Scientist: A lysine on the target sits where the antibody's chains meet, salt-bridged to both VH and VL. The target is 50S ribosomal protein L35 from Lentisphaerota, or possibly one domain of it.

Target sequence: MATSTFRNKNMVRPKKSAAAKRQRVKAQKKRLVSLGMTQDSVAKLQSDDLRALLSHPKRLVKALEVQA

Starting Fv: VH: QVQLVQSGAEVKKPGASVKVSCKASGYTFILYFMHWVRQAPGQGLEWMGRILLFDPVPKYAPRLQDRVTMTRDTSTSTVYMELSSLRSEDTAVYYCARESILSPSVFDVWGQGTTVTVSS VL: DVVMTQSPLSLPVTLGQPASISCKSSQSLLNRFGNNLLNWFQQRPGQSPRRLIYKASNRASGVPDRFSGSGSGTDFTLKISRVEAEDVGVYYCMQDLQLPLTFGQGTRLEIK

Backbone model:
Amino acid sequence: MATSTFRNKNMVRPKKSAAAKRQRVKAQKKRLVSLGMTQDSVAKLQSDDLRALLSHPKRLVKALEVQA
Amino acid sequence: QVQLVQSGAEVKKPGASVKVSCKASGYTFILYFMHWVRQAPGQGLEWMGRILLFDPVPKYAPRLQDRVTMTRDTSTSTVYMELSSLRSEDTAVYYCARESILSPSVFDVWGQGTTVTVSS
Amino acid sequence: DVVMTQSPLSLPVTLGQPASISCKSSQSLLNRFGNNLLNWFQQRPGQSPRRLIYKASNRASGVPDRFSGSGSGTDFTLKISRVEAEDVGVYYCMQDLQLPLTFGQGTRLEIK
Repeated sequence: MATSTFRNKNMVRPKKSAAAKRQRVKAQKKRLVSLGMTQDSVAKLQSDDLRALLSHPKRLVKALEVQA
Repeated sequence: QVQLVQSGAEVKKPGASVKVSCKASGYTFILYFMHWVRQAPGQGLEWMGRILLFDPVPKYAPRLQDRVTMTRDTSTSTVYMELSSLRSEDTAVYYCARESILSPSVFDVWGQGTTVTVSS
Repeated sequence: DVVMTQSPLSLPVTLGQPASISCKSSQSLLNRFGNNLLNWFQQRPGQSPRRLIYKASNRASGVPDRFSGSGSGTDFTLKISRVEAEDVGVYYCMQDLQLPLTFGQGTRLEIK
């Protein structure tokens, strides 16, 4: 977990970090859709919005049910 | 009925701060962003920022990010916008406007506006 | 930032005649789902803005059918088929594709 392989400050690891971010964001969006949000609405969310919503998934589901 | 009701007019001196409230009713508060938009006299609309109401995640316009703070209180369904270090150029009507996180339905409801006058 | 440019800025119109307002964006407003994230608002004198059109062409609830929006990518148009006295006000386009959200300068519609 804490095994970052940063060897040189000029040796950027953007491919691995960028790819990991894209994968995490994709999974978070997929999870929100599975909880009842639409793909169109999820597409507009930024990464910290996604984390905020997923930090309380039962509260989100309950709110979505009340809305419906 | 869906409503956004804002606090009353404010008169401030340069260098002071103002905190405007926007109380929401008639819908599920936490499933929205709340945005703030201002309009100087005779001018157009300027977006100031937004806050996710589910859990407070603010995003601010870069021009204002050093001076604006947005917060919310879910128990009263109220959103606050605070603008500090006021200048005469901050004289404007300040609006809250909602955006659903469930659909791309931006600014379907606006508050009535709050006039803030900054004068020496 | 996405720059939104409206024309004309002042639009005098005879009652019962059509009106047309242009809005151009500095970059495409088309998202990956095929939606143009362009909105039109009306602000009557002394009032808050009111949404007329969202996603370029969808009329908001309660908006008369004499209002229509069209366009795609960077070029958008709001049309009023027959202007009525109650249509006096300022019309704004706004993009919601990315932050910061940005408005056009406004088009002031007047009855002449």

Colleague: That is K44, held by VH E99 and VL D96. Numbering runs sequentially along each chain, and residues without VH or VL belong to the target. Every structure and binding outcome here is computed, not measured.

Scientist: With the start as our reference, what do the mutations VH F33H, I101L and S103E do?

Colleague: VH F33 rests on L45 and D49, VH I101 on M37 and L53, and VH S103 grazes S41. The design is predicted to bind far worse. It has no reliable pose, so contacts cannot tell us why.

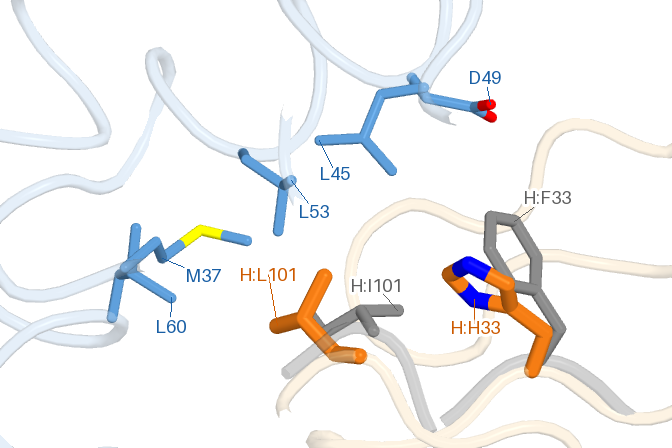
VH I101L and F33H laid onto the earlier pose near M37, L45, D49 and L53, with old side chains gray, new ones orange and target residues blue. Here and below, any dashes link polar atoms that lie close in one sampled model; a bond that most other predictions lack is treated as absent in the text.

Scientist: What about VH T28V with VH S103D?

Colleague: VH T28 hydrogen-bonds to Q67, and VH S103 only brushes S41. Predicted binding is improved, and this becomes the reference. The valine lies against V66 and Q67, while the aspartate still hardly reaches S41. Nonpolar packing on that helix may help, though neither mutation is isolated.

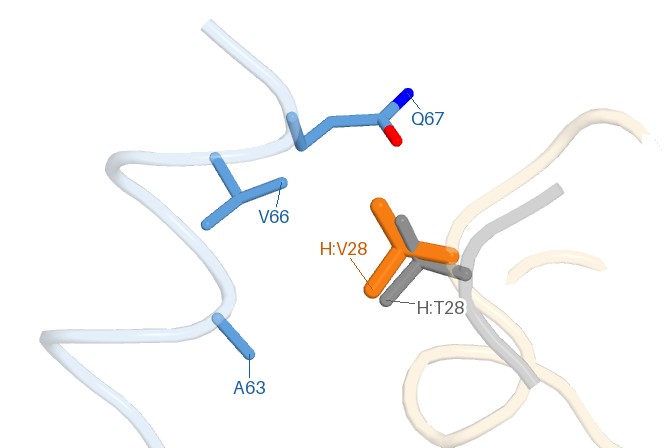
VH T28V beside target A63, V66 and Q67.

Scientist: And VH L102Y with VH D103V, both in CDR-H3?

Colleague: VH L102 hydrogen-bonds through its backbone to T38 and S41 and leans on L64 and Q67; VH D103 skims S41. Predicted binding is weaker. The antibody sits differently, with the tyrosine against R59 and its backbone bonded there, while the valine finds no lasting partner. The pair may disturb how this loop seats.

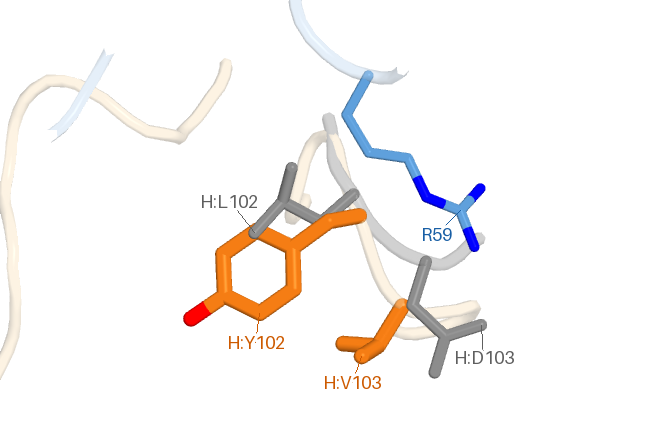
VH L102Y and D103V near target R59, with the old binder laid onto the new pose.

Scientist: Suppose VH L102Y comes with VH P104D?

Colleague: The leucine has those same contacts, and VH P104 rests on D40. This design is predicted to bind much worse. In an altered pose, the tyrosine meets H56 and R59, and the aspartate forms salt bridges with R59 and K62. An acid beside D40, or the loss of proline's rigidity, could disfavor the original arrangement.

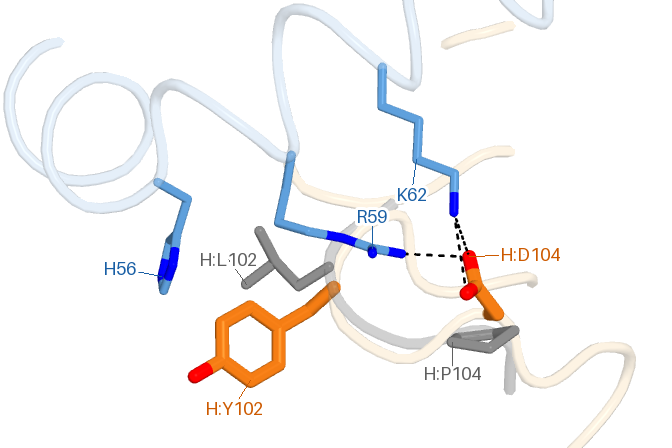
VH L102Y and P104D near target H56, R59 and K62, with the old binder laid onto the new pose.

Scientist: How do VH K59S and VL F33Q fare?

Colleague: VH K59 pairs with D48 and both touches and hydrogen-bonds to Q46. VL F33 covers Q39, D40 and A43. Predicted binding is essentially unchanged, so the reference stays. The serine keeps a bond to Q46, and the glutamine still meets Q39 and D40, suggesting that the D48 salt bridge and A43 contact are dispensable here.

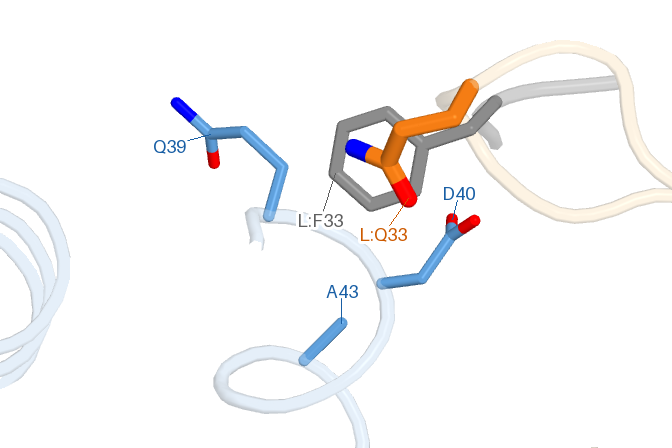
VL F33Q beside target Q39, D40 and A43.

Scientist: What happens with VH V28T and VL L101F?

Colleague: VH V28 lies against V66 and Q67, while VL L101 has no stable contact. Predicted binding is reduced. The threonine regains its bond to Q67 but gives up V66, and the phenylalanine does not engage the target. Lost packing may contribute, but so may extra bulk within the antibody.

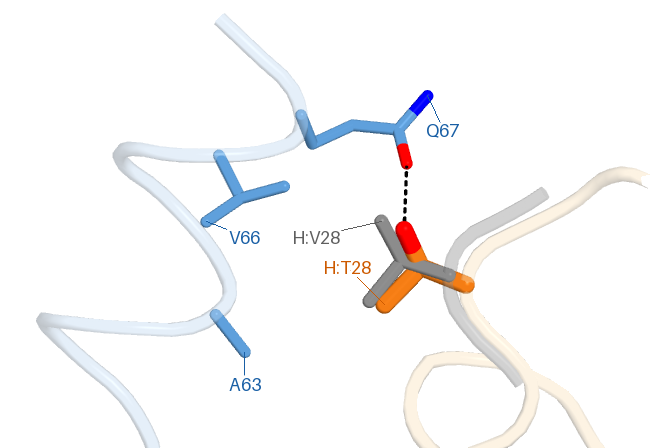
VH V28T beside target A63, V66 and Q67.

Scientist: Take VH L31I, VH F54Y and VL N35Y together.

Colleague: VH L31 touches A63, L64 and Q67. VH F54 nestles among A52, L53, H56, R59 and L60, and VL N35 hydrogen-bonds to D40. Predicted binding is much weaker. VH Y54 adds bonds to the backbone of H56 and L60, but VH I31 loses L64, VL Y35 merely rests on D40, and VH I101 leaves L53. The new hydrogen bonds apparently do not repay those losses.

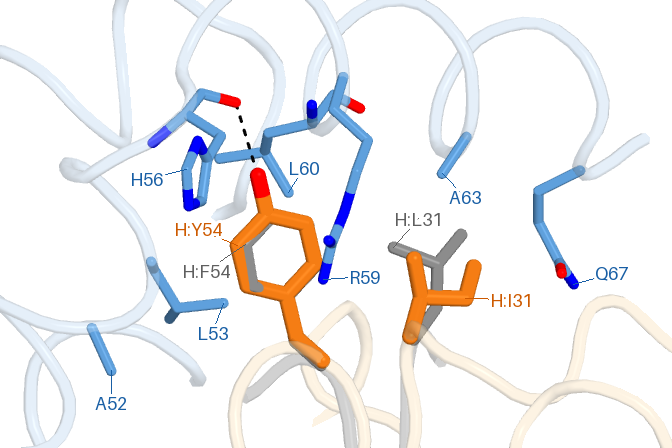
VH F54Y and L31I among target A52, L53, H56, R59, L60, A63 and Q67.

Scientist: What of VH I30W, VH L102I and VL L99G?

Colleague: VH I30 sits on A63, VH L102 holds T38, S41, L64 and Q67, and VL L99 grazes Q46. The design is predicted to bind far worse. The tryptophan only brushes R59, and the glycine has no steady partner. The isoleucine gains M37 but drops the backbone bond to T38, while VH V28 loses V66. The altered shapes probably fit this surface poorly.

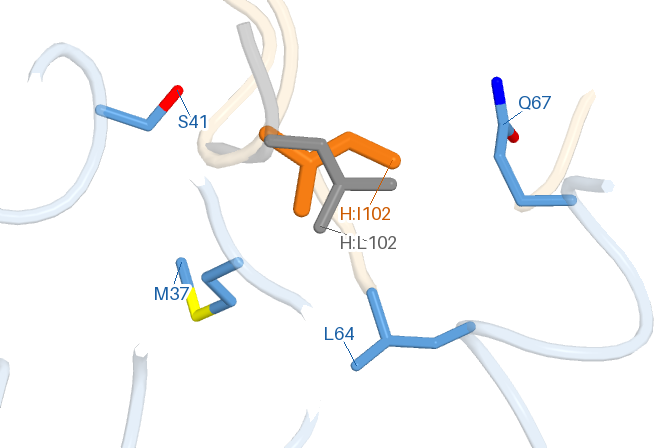
VH L102I among target M37, S41, L64 and Q67.

Scientist: And VH L52Q with VH V57T, in CDR-H2?

Colleague: VH L52 lies against D49, and VH V57 against D48. Predicted binding is sharply reduced. The glutamine hydrogen-bonds to D49, and the threonine loses steady contact. Even beside acidic residues, nonpolar cover may be worth more than polar groups that must shed water to bind.

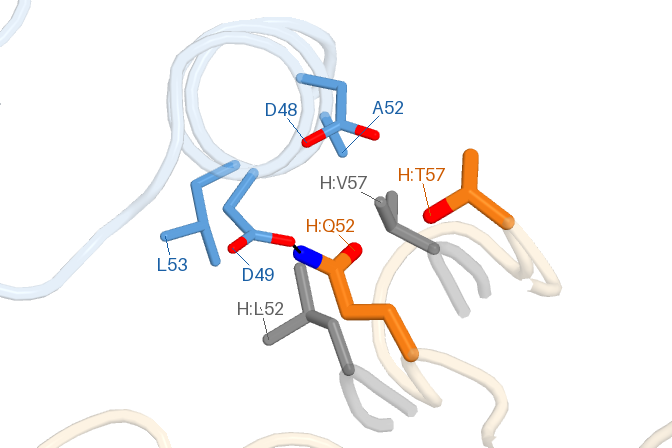
VH L52Q and V57T near target D48, D49, A52 and L53.

Scientist: How about VH R50Q, VH L52R and VL D96T?

Colleague: VH R50 forms a salt bridge with D49, which VH L52 also touches, and VL D96 pairs with K44. Predicted binding is far weaker. The pose changes: the new arginine meets L64 and Q67, the glutamine skims V66, and the threonine is disengaged. Removing complementary charges plausibly costs the antibody its orientation.

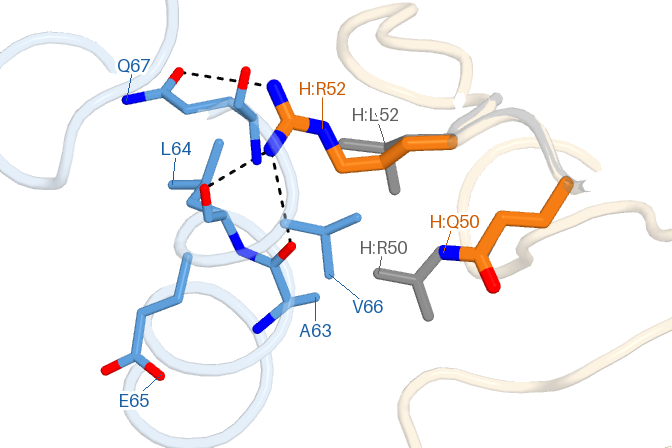
VH L52R and R50Q near target L64, V66 and Q67, with the old binder laid onto the new pose.

Scientist: What do VH D55N, VH L102Y and VL L101Y give?

Colleague: VH D55 touches A52, VH L102 holds T38, S41, L64 and Q67, and VL L101 has no regular partner. This design is predicted to bind far better and becomes the reference. Both VH positions keep their contacts, while VL Y101 gains a hydrogen bond to K44. That bond may help, as may removing a negative charge near D48 and D49, but the credit cannot be divided. VH Y102 now sits where the leucine did, so its placement seems to depend on the accompanying mutations.

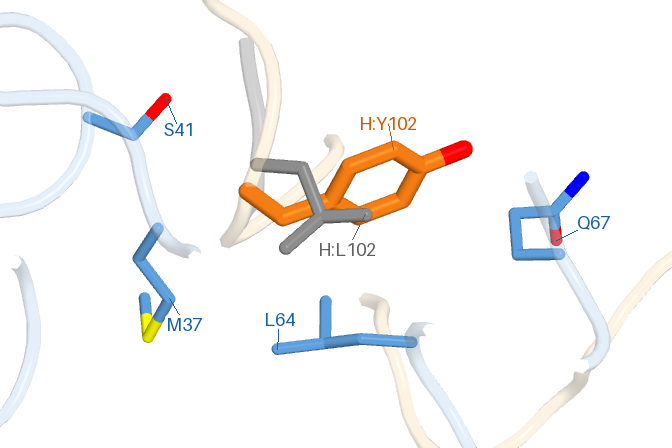
VH L102Y among target M37, S41, L64 and Q67.

Scientist: From there, what about VH I30D and VH R50Y?

Colleague: VH I30 now touches R59 and A63, and VH R50 pairs with D49. Predicted binding is reduced. The aspartate forms a salt bridge with R59, but the tyrosine offers D49 only a hydrogen bond. Nearby contacts reshuffle, with VH N55 gaining D48 while VH V57 loses it and VH F33 leaves D49. Losing the charge pair at D49 may outweigh the gains.

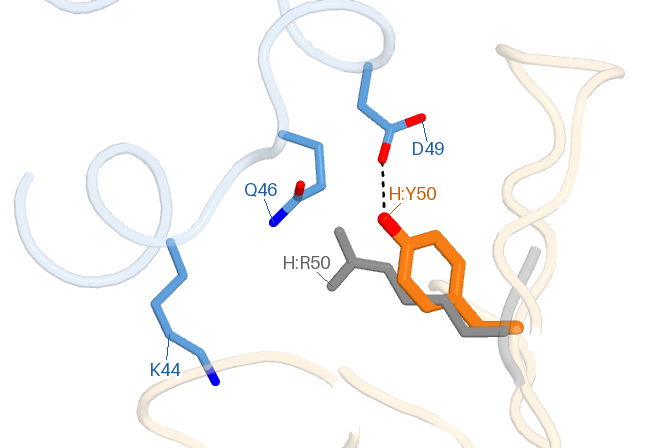
VH R50Y near target K44, Q46 and D49.

Scientist: And VH R50K, VH Y102A and VL Y101A?

Colleague: VH R50 pairs with D49, VH Y102 holds T38, S41, L64 and Q67, and VL Y101 bonds to K44. The design is predicted to bind much worse. Neither the new lysine nor VL A101 keeps a stable contact, the backbone of VH A102 bonds to R59 instead, and VL F33 loses D40. Positive charge alone may not replace arginine, though removing both rings confounds that reading.

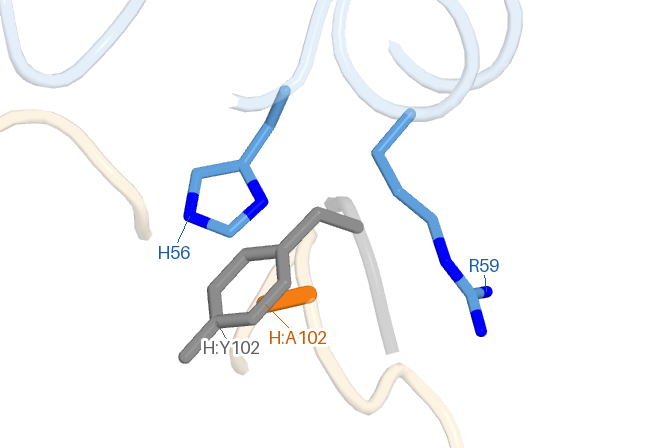
VH Y102A near target H56 and R59, with the old binder laid onto the new pose.

Scientist: What follows from VH I101V and VL R32N?

Colleague: VH I101 touches M37 and L53, while VL R32 has no persistent contact. Predicted binding is about the same, and the reference is kept. The shorter valine retains only M37, the asparagine stays disengaged, and VH Y102 gains a backbone-to-backbone bond with T38. That may offset the lost packing.

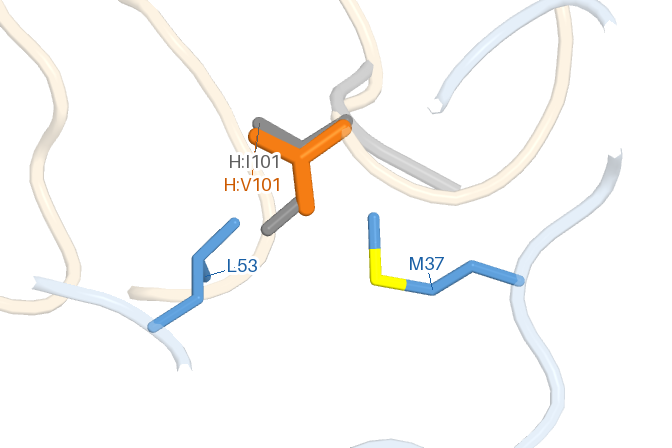
VH I101V beside target M37 and L53.

Scientist: Suppose VH R50Y is paired with VL Y101W?

Colleague: They replace the salt bridge to D49 and the tyrosine's hydrogen bond to K44. Predicted binding is greatly reduced. VH Y50 hydrogen-bonds to D49, and the tryptophan simply lies against K44. VH P104 and VL F33 both leave D40, and VL R32 approaches the like-charged K29. Weakening the polar interactions at D49 and K44 together is a likely cause.

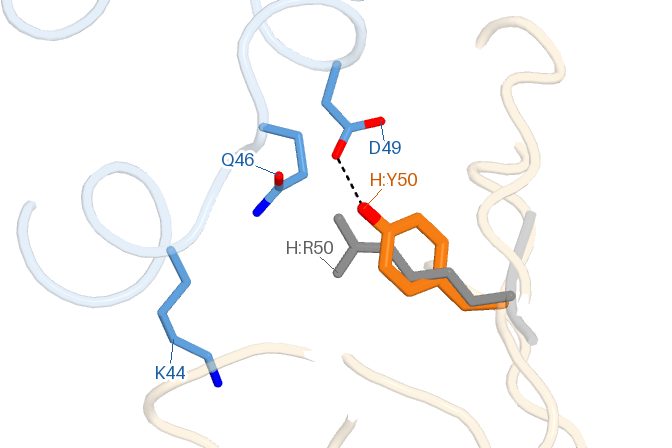
VH R50Y with target K44, Q46 and D49.

Scientist: How do VH V28T, VH I30T and VL F33N fare?

Colleague: VH V28 touches V66 and Q67, VH I30 touches R59 and A63, and VL F33 covers Q39, D40 and A43. Predicted binding is roughly unchanged, so the reference stands. VH T28 and VH Y102 hydrogen-bond to Q67, and the asparagine bonds to D40 and the backbone of Q39. VH T30 only grazes A63, and VH F54 loses A52. Polar contacts seem able to compensate for packing here.

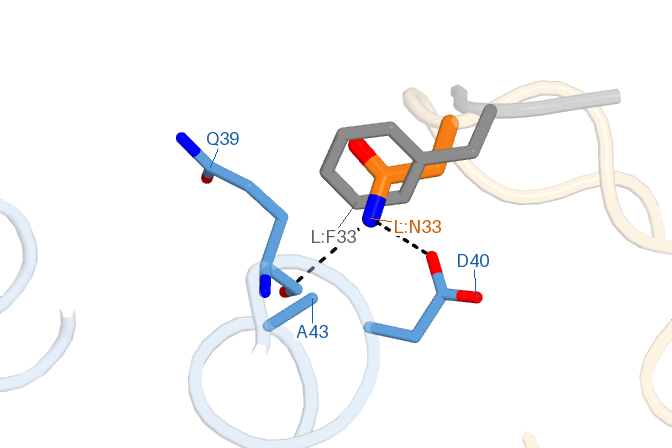
VL F33N beside target Q39, D40 and A43.

Scientist: Which design is best overall?

Colleague: The one carrying VH T28V, D55N, L102Y and S103D with VL L101Y. It is predicted to bind far better than the start, and its interface is modelled with confidence.

Its sequence: VH: QVQLVQSGAEVKKPGASVKVSCKASGYVFILYFMHWVRQAPGQGLEWMGRILLFNPVPKYAPRLQDRVTMTRDTSTSTVYMELSSLRSEDTAVYYCARESIYDPSVFDVWGQGTTVTVSS VL: DVVMTQSPLSLPVTLGQPASISCKSSQSLLNRFGNNLLNWFQQRPGQSPRRLIYKASNRASGVPDRFSGSGSGTDFTLKISRVEAEDVGVYYCMQDLQLPYTFGQGTRLEIK

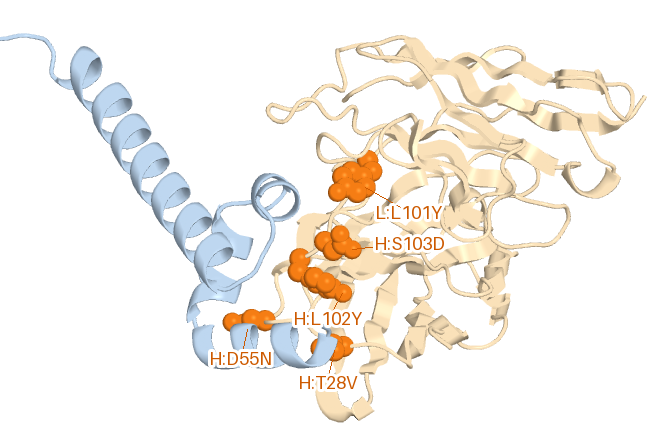
The whole final complex, with the target pale blue, the binder pale orange and side chains that differ from the start as orange spheres.

Scientist: So what does this target want from a binder?

Colleague: The predictions favor complementary partners for its charges: arginine at VH 50 for D49, lysine at VL 55 for D40, and acids at VH 99 and VL 96, plus tyrosine at VL 101, for K44. Around these they favor nonpolar packing from VH L31, F33, L52, F54 and V57. In CDR-H3, they favor VH Y102 against L64 and Q67 with its backbone bonded to T38 and S41, flanked by isoleucine or valine at VH 101 and proline at VH 104. VH 28, 30 and 59 and VL 33 accept neutral polar residues in some combinations.

Because the mutations come in groups, single-position lessons remain inferences. Still, the predictions argue against replacing VH R50, making VH 52 and 57 polar together, or combining mutations that draw CDR-H3 away from T38 and S41 toward R59.